# Mutating a minibinder against a Bradyrhizobium DUF465 protein

The target was a DUF465 domain-containing protein from Bradyrhizobium.

Target sequence: MTPKFEAEVAQLAREIKARRRYIDDQGALIDVLERDGHDVLEQRNALAKERSDLAVRIARHFRLLEQIASDDLPVRG

Starting minibinder: MADLSERDRRLVRRLRRVMRVAFERLLRRGNPEEFEDDYDALLRHVASVNLSPEAREAVYRFFRRVRAEFYRKMRQ

This is the structural model for those sequences.
């Protein structure tokens, strides 16, 4: 396993955790604001973008681990 | 498993392989929090993949077995 990919995988995992927490917290806040009668359209749109950005990071995290698997794959047979 | 498509079988193999890489990487690091972070990220990826219900359950079952193995080895 190369140190380059290892560091990037660890960084992505931390970013995914932090962004997931932020998205969950923002979703709860938006729900409260909407129940209180506020117009939350802009906030929901911003949250949708954050969810899309998170999905990109999750896919990249998977691809990096897959790259590591391909580079470190034992010789067949 | 007789009705898994070739596409689903390939995806299952890929997902299983990646989970094993995460397991080996994080067992060496010895930090359960980091393992749970990778594990959750991979579960979220699996949720985004189009799989038949049978293939999806096979992947989740494998992931649970790997998680159980991780904690067994951490105790030793």
């Amino acid at each position: 396993m190369t140190p380059k990919f290892e560091a990037e995988v660890a960084q992505l995992a931390r970013e995914i955790k932090a962004r997931r927490r932020y998205i969950d917290d923002q979703g709860a806040l938006i729900d409260v604001l909407e129940r209180d009668g506020h117009d939350v359209l802009e906030q929901r749109n911003a949250l949708a973008k954050e969810r899309s950005d998170l999905a990109v990071r999750i896919a990249r995290h998977f691809r990096l681990l897959e790259q590591i698997a391909s580079d470190d794959l034992p010789v067949r047979g | 498993m007789a009705d898994l498509s070739e596409r689903d079988r390939r995806l299952v193999r890929r997902l299983r392989r990646v989970m094993r890489v995460a397991f080996e990487r994080l067992l060496r690091r010895g930090n359960p929090e980091e393992f749970e972070d990778d594990y959750d990220a991979l579960l979220r990826h699996v949720a985004s993949v189009n799989l038949s219900p049978e293939a999806r359950e096979a992947v989740y079952r494998f992931f649970r077995r790997v998680r159980a193995e991780f904690y067994r080895k951490m105790r030793q």

Binding was never measured; every structure and outcome here came from a computational prediction.

## Arginine 25 to leucine, aspartate 40 to leucine

In the starting binder, Arg25 lay against the target's Glu6 and Val9, forming a salt bridge with the glutamate, while Asp40 had no consistent partner. The double mutant was predicted to bind far less avidly than the start, which remained the working design. It could not be placed reliably on the target, so no contacts explained the loss.

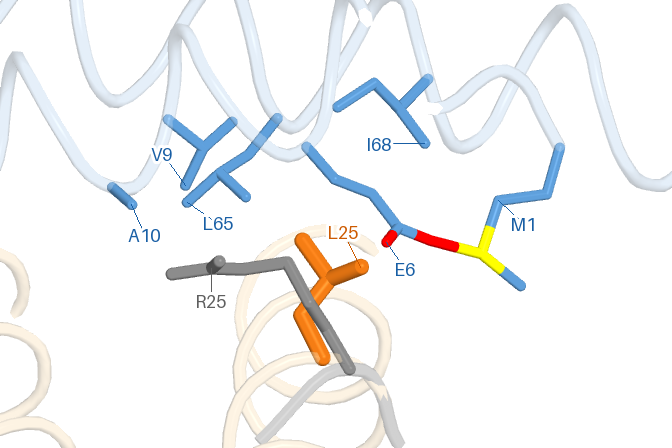
Arginine 25 to leucine near target Glu6 and Val9, with the old side chain gray, the new one orange and target residues blue. Here and below, any dashes link polar atoms that lie close in one sampled model; some don't hold up in repeat predictions, and the text doesn't count them.

## Alanine 41 to leucine, leucine 42 to glycine

On the binder's second helix, Ala41 touched target Ile16 and His61, and Leu42 touched target His61 and Leu65. Modelled with the target, this variant appeared a much weaker binder and had no dependable binding position. Leucine may have crowded a tight spot, while glycine removes a hydrophobic side chain and tends to destabilize helices.

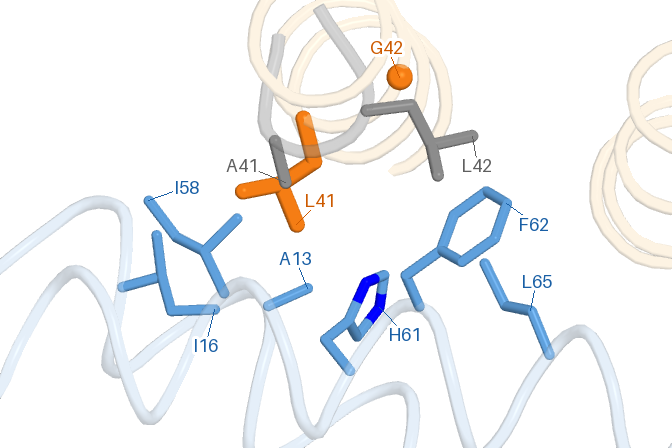
Alanine 41 to leucine and leucine 42 to glycine, beside target Ile16, His61 and Leu65.

## Leucine 42 to tyrosine, arginine 44 to tryptophan

Aromatic rings replaced binder Leu42, which met target His61 and Leu65, and binder Arg44, which met target Arg20 and Ile58. Relative to the working design, the mutations made a far poorer predicted binder. No convincing complex emerged, possibly because one or both rings were too bulky.

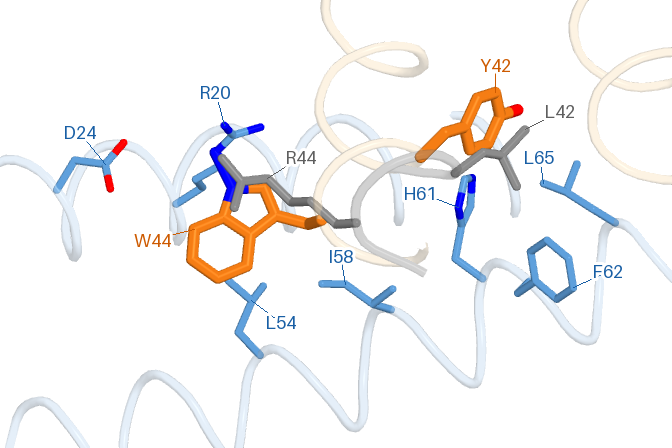
Leucine 42 to tyrosine and arginine 44 to tryptophan, with target Arg20, Ile58, His61 and Leu65.

## Arginine 14 to glutamine, aspartate 37 to glycine

Both original binder residues formed salt bridges, Arg14 with target Glu66 and Asp37 with target Lys17. Adding these mutations was expected to make binding much weaker. The candidate's placement was uncertain; giving up two charge pairs while putting glycine into a helix was a plausible cause.

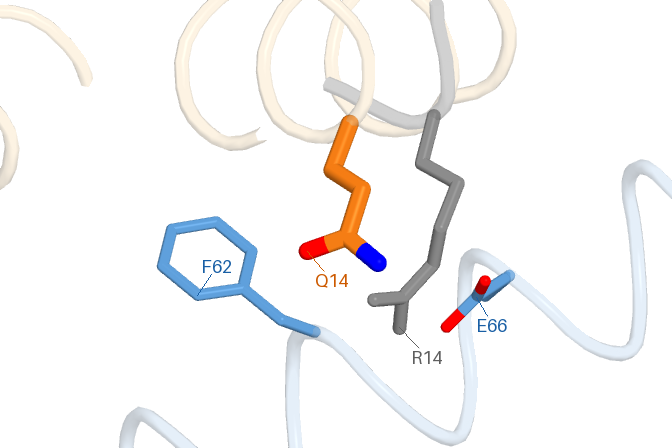
Arginine 14 to glutamine, near target Phe62 and Glu66.

## Valine 18 to glutamate, aspartate 37 to isoleucine

Val18, on the binder's first helix, rested against target Phe62, Leu65 and Glu66, while binder Asp37 paired with target Lys17. After the mutations, the binder showed a large loss in computed affinity and no reliable orientation. The new glutamate probably suited neither the hydrophobic surface nor the negative charge beside it.

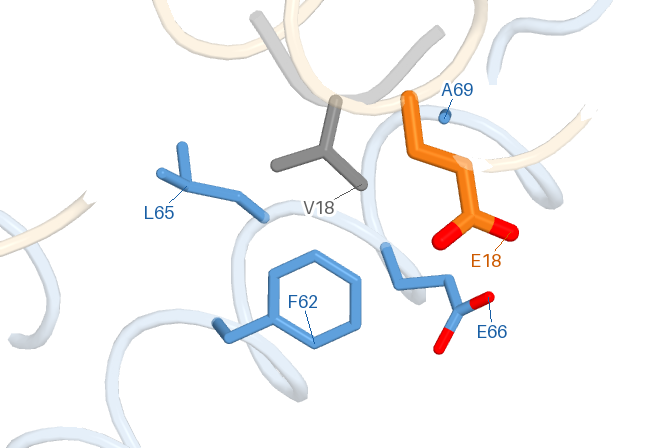
Valine 18 to glutamate, overlaid on the earlier complex near target Phe62, Leu65 and Glu66.

## Valine 18 to alanine, arginine 44 to leucine

Binder Val18 contacted target Phe62, Leu65 and Glu66. Binder Arg44 leaned on target Ile58 and Arg20, bringing two positive charges close together. This mutant was predicted to bind more avidly and became the working design.

Ala18 still reached the target's Phe62 and Leu65, and Leu44 kept only its Ile58. Relief of charge repulsion and an easier fit for the smaller residue may both have helped, though their shares could not be separated.

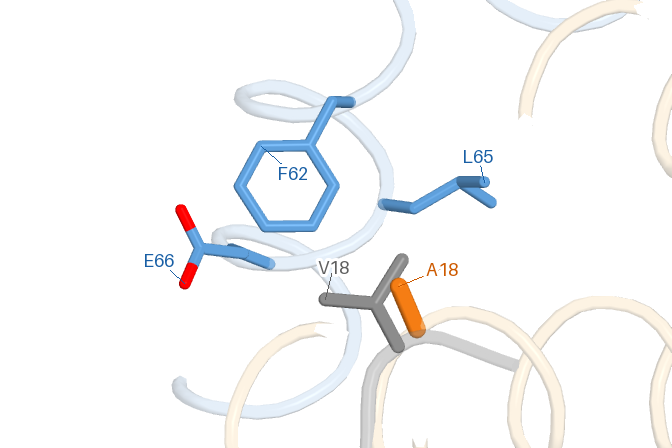
Valine 18 to alanine, facing target Phe62, Leu65 and Glu66.

## Arginine 28 to valine, leucine 42 to tyrosine

In the new working design, Arg28 only grazed target Met1, whereas Leu42 sat against target Leu65. In the modelled complex, the variant seemed a far weaker binder, with no well-defined position. Tyrosine at 42 had now featured in two large losses, suggesting that it fitted poorly.

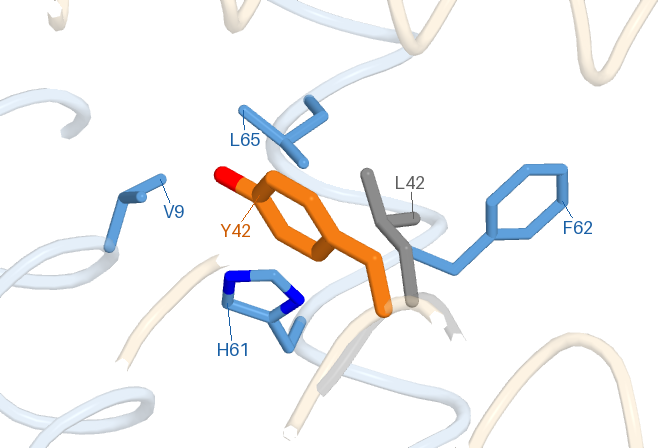
Leucine 42 to tyrosine, overlaid on the earlier complex near target His61, Phe62 and Leu65.

## Leucine 15 to isoleucine, alanine 18 to leucine

The binder's Leu15 and Ala18 both touched target Phe62, and the alanine also met target Leu65. These mutations made a much poorer predicted binder than the working design.

Both positions kept their partners, and Leu18 added target Glu66. However, binder Val21 lost target Ile68, and binder Asp38 stopped packing against target His61. The larger residue at 18 may have wedged the helices apart: a local gain in contact can cost contacts elsewhere.

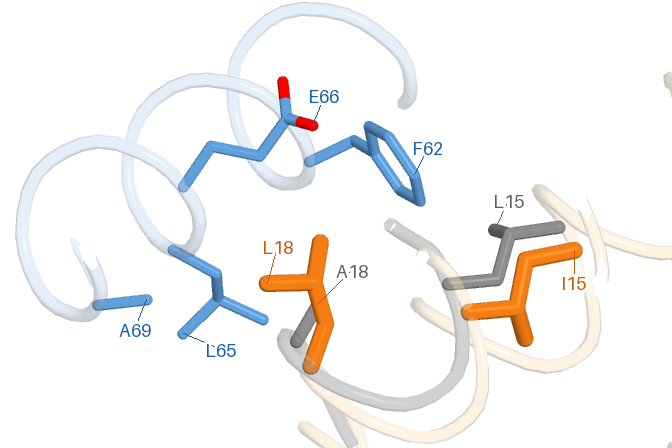
Leucine 15 to isoleucine and alanine 18 to leucine, beside target Phe62, Leu65 and Glu66.

## Arginine 25 to methionine, arginine 29 to lysine

Binder Arg25 lay against target Glu6 in a salt bridge, and binder Arg29 brushed the same residue. Adding the two mutations was expected to tighten binding, and both were carried forward into the working design.

Met25 stayed against target Glu6, while Lys29 had no lasting contact. Binder Arg28 took over the salt bridge and binder Glu34 reached target Ala10, although binder Asp38 no longer packed against target His61. Flexible methionine may have preserved the packing while a neighbor supplied the charge.

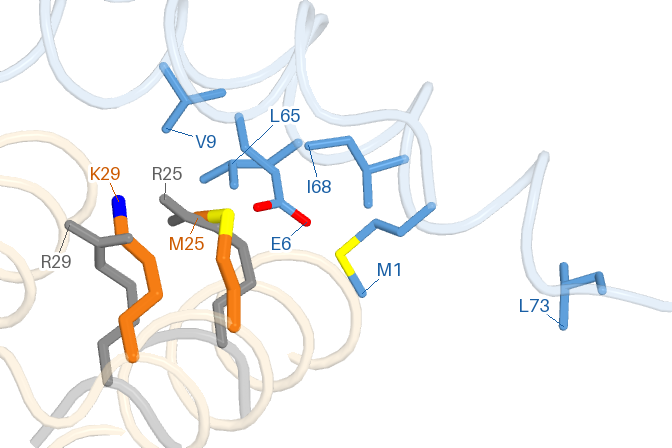
Arginine 25 to methionine and arginine 29 to lysine, near target Met1, Glu6 and Val9.

## Aspartate 38 to serine, tyrosine 60 to arginine

Binder Asp38 hydrogen-bonded to target His61; Tyr60, on the binder's third helix, made no persistent target contact. After the mutations, predicted affinity was about level with the working design, which was retained. Ser38 preserved the hydrogen bond and Arg60 found no partner, suggesting that position 38 did not need a charge.

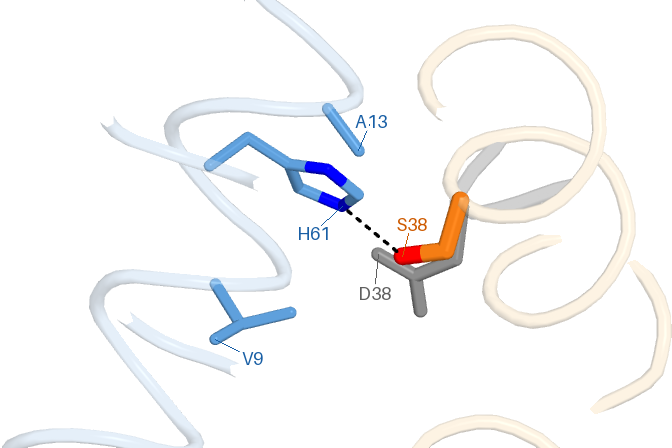
Aspartate 38 to serine, with target Val9, Ala13 and His61.

## Alanine 22 to valine, aspartate 38 to serine

Binder Ala22 was just within reach of target Leu65, and binder Asp38 held its hydrogen bond to target His61. The mutant was predicted to bind much as the working design did and was not adopted. Ser38 again kept the bond, and Val22 settled against target Leu65, a gain perhaps offset by binder Glu34 leaving target Ala10.

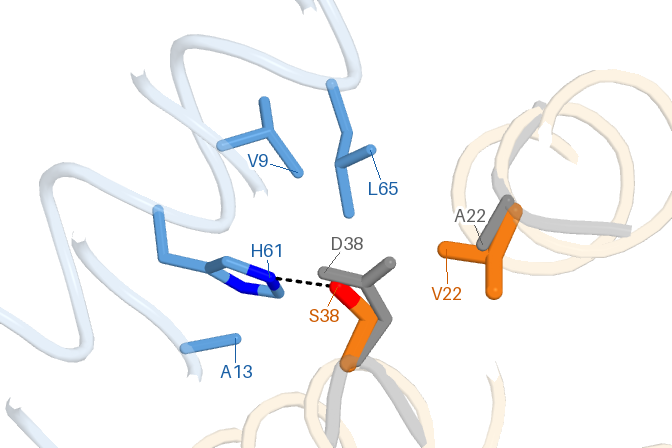
Alanine 22 to valine and aspartate 38 to serine, near target His61 and Leu65.

## Alanine 18 to methionine, leucine 44 to isoleucine

Binder Ala18 faced target Phe62 and Leu65, and binder Leu44 rested on target Ile58. Modelled in complex, this variant looked like a weaker binder.

Met18 added target Glu66, Ile44 shifted to target Ile16 and Arg20, and binder Asp40 gained a salt bridge with target Lys17. Yet binder Arg17 lost target Ala69, and binder Ala41 lost target His61. As with leucine, extra bulk at 18 may have unseated the binder.

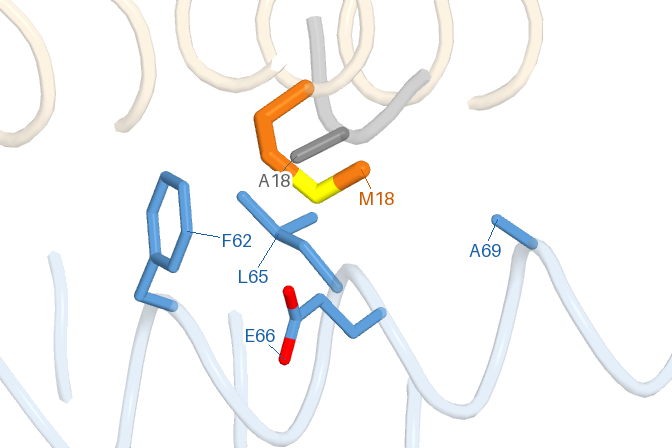
Alanine 18 to methionine, beside target Phe62, Leu65, Glu66 and Ala69.

## Arginine 17 to leucine, histidine 45 to tyrosine

Binder Arg17 touched target Ala69, and binder His45 lay across target Ile58 and Phe62. The mutations gave a roughly equivalent predicted binder, leaving the working design unchanged. Both new residues kept those contacts, and Tyr45 also reached target Ala59. These sites apparently accepted other side chains able to cover the same surface.

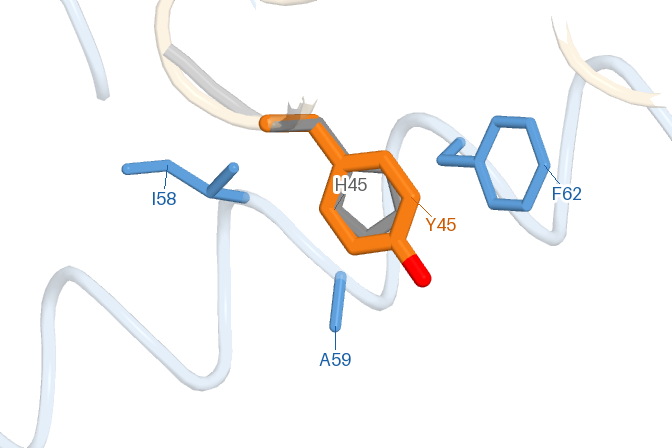
Histidine 45 to tyrosine, with target Ile58, Ala59 and Phe62.

## Leucine 15 to methionine, leucine 42 to alanine

Binder Leu15 contacted target Phe62, and binder Leu42 contacted target His61 and Leu65. With these mutations, binding was expected to be far weaker. Met15 kept its partner, but Ala42 scarcely reached target His61, and the binder's Arg14, Val21 and Glu34 each lost some packing. A cavity left by shortening residue 42 was the likelier cause.

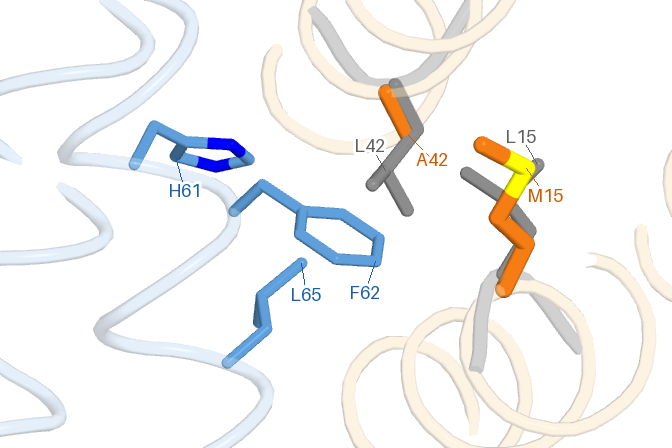
Leucine 15 to methionine and leucine 42 to alanine, near target His61, Phe62 and Leu65.

## Arginine 14 to histidine, alanine 41 to methionine

Binder Arg14 rested on target Phe62 and paired with target Glu66, while binder Ala41 nestled against target Ile16 and His61. After the mutations, computed affinity fell sharply, and no trustworthy complex formed. Histidine, shorter and mostly neutral, probably could not sustain the salt bridge, and methionine may have lacked room.

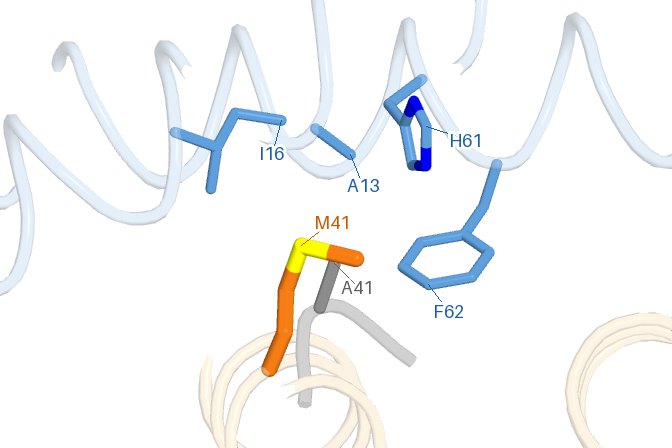
Alanine 41 to methionine, beside target Ala13, Ile16 and His61.

## Leucine 15 to phenylalanine, aspartate 37 to asparagine

Binder Leu15 met target Phe62; binder Asp37 touched target Ala13 and formed a salt bridge with target Lys17. This mutant was predicted to bind about as avidly as the working design and was set aside. Phe15 and Asn37 kept the packing, but the salt bridge disappeared. That charge pair seemed dispensable, unless the phenylalanine compensated for it.

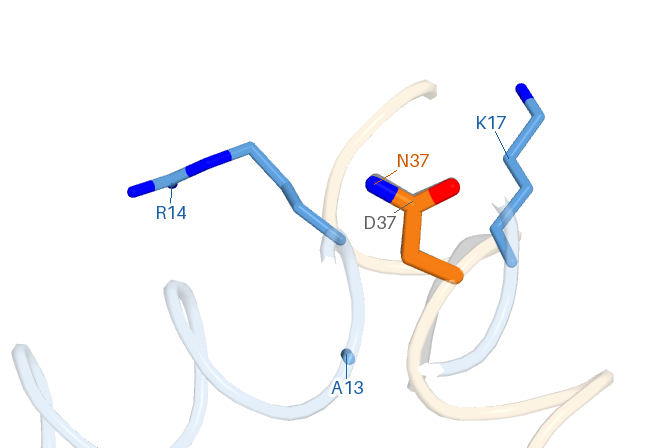
Aspartate 37 to asparagine, near the target's Ala13, Arg14 and Lys17.

## Alanine 41 to leucine, histidine 45 to alanine

Binder Ala41 sat against target Ile16 and His61, and binder His45 covered target Ile58 and Phe62. Compared with the working design, the candidate was a far poorer binder in the prediction. Leu41 added target Ala13, but Ala45 only skimmed target Ile58, and binder Val21 lost target Leu65. Crowding at 41 and a gap at 45 could each have contributed.

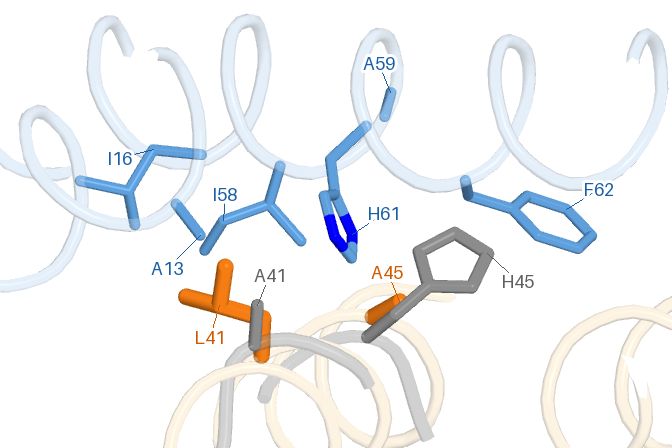
Alanine 41 to leucine and histidine 45 to alanine, with target Ile16, Ile58, His61 and Phe62.

## Aspartate 37 to phenylalanine, leucine 42 to arginine

Binder Asp37 engaged target Ala13 and Lys17, and binder Leu42 pressed against target His61 and Leu65. Introducing this pair was expected to weaken binding greatly. The candidate had no reliable placement, plausibly because burying arginine's charge in a leucine's site is costly.

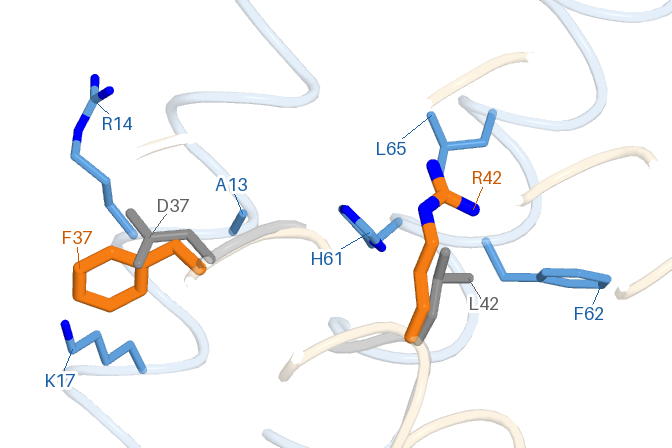
Aspartate 37 to phenylalanine and leucine 42 to arginine, overlaid on the earlier complex near target Lys17, His61 and Leu65.

## Arginine 17 to glutamate, alanine 41 to glutamate

Binder Arg17 lay on target Ala69, and binder Ala41 on target Ile16 and His61. After both became glutamate, the binder showed a steep loss in predicted affinity and could not be positioned with confidence. Glutamate was probably too large and polar for position 41, though the charge reversal at 17 may also have mattered.

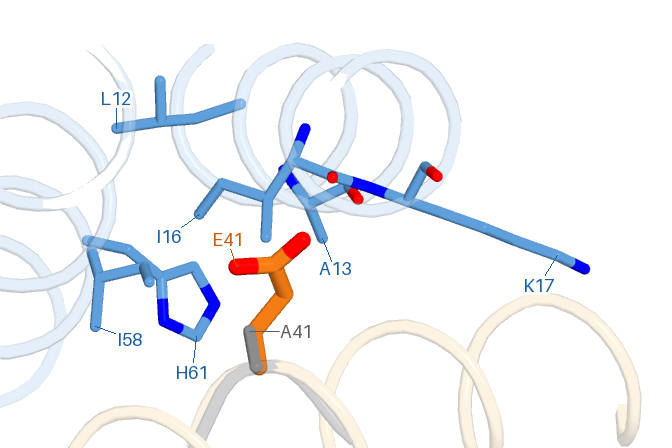
Alanine 41 to glutamate, overlaid on the earlier complex near target Ala13, Ile16 and His61.

## The final design

The best design combined valine 18 to alanine, arginine 44 to leucine, arginine 25 to methionine and arginine 29 to lysine. It was predicted to bind far better than the start, in a confidently modelled complex.

Final sequence: MADLSERDRRLVRRLRRAMRVAFEMLLRKGNPEEFEDDYDALLLHVASVNLSPEAREAVYRFFRRVRAEFYRKMRQ

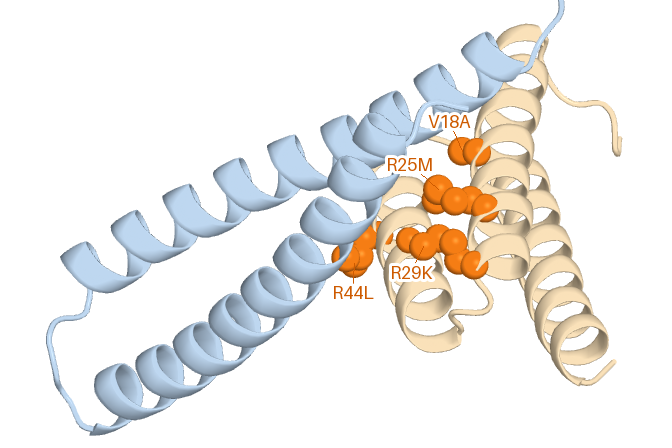
The whole final complex, with the target pale blue, the binder pale orange and the mutated side chains as orange spheres.

## What this target wants from a binder

The predictions favored two binder helices covering the target's Ile16, Ile58, His61, Phe62 and Leu65. Because mutations came in pairs, preferences at single positions remained inferences.

At the center, the favored binder had small alanines at 18 and 41 and leucine at 42. Around them, it placed a sizeable hydrophobic residue at 15, valine at 21, leucine at 44 and a ring, histidine or tyrosine, at 45. Methionine suited position 25. Binder Arg14 and Arg28 paired with the target's Glu66 and Glu6, respectively, and aspartate or serine at 38 hydrogen-bonded to target His61. Binder positions 17 and 37 tolerated neutral leucine and asparagine, respectively.

The predictions disfavored candidates with bulky or charged residues at binder positions 18 or 41, any tested replacement of the binder's Leu42 or Arg14, or alanine at 45. They also suggested keeping positive charge away from target Arg20, and preserving the close central fit over adding contacts with larger side chains.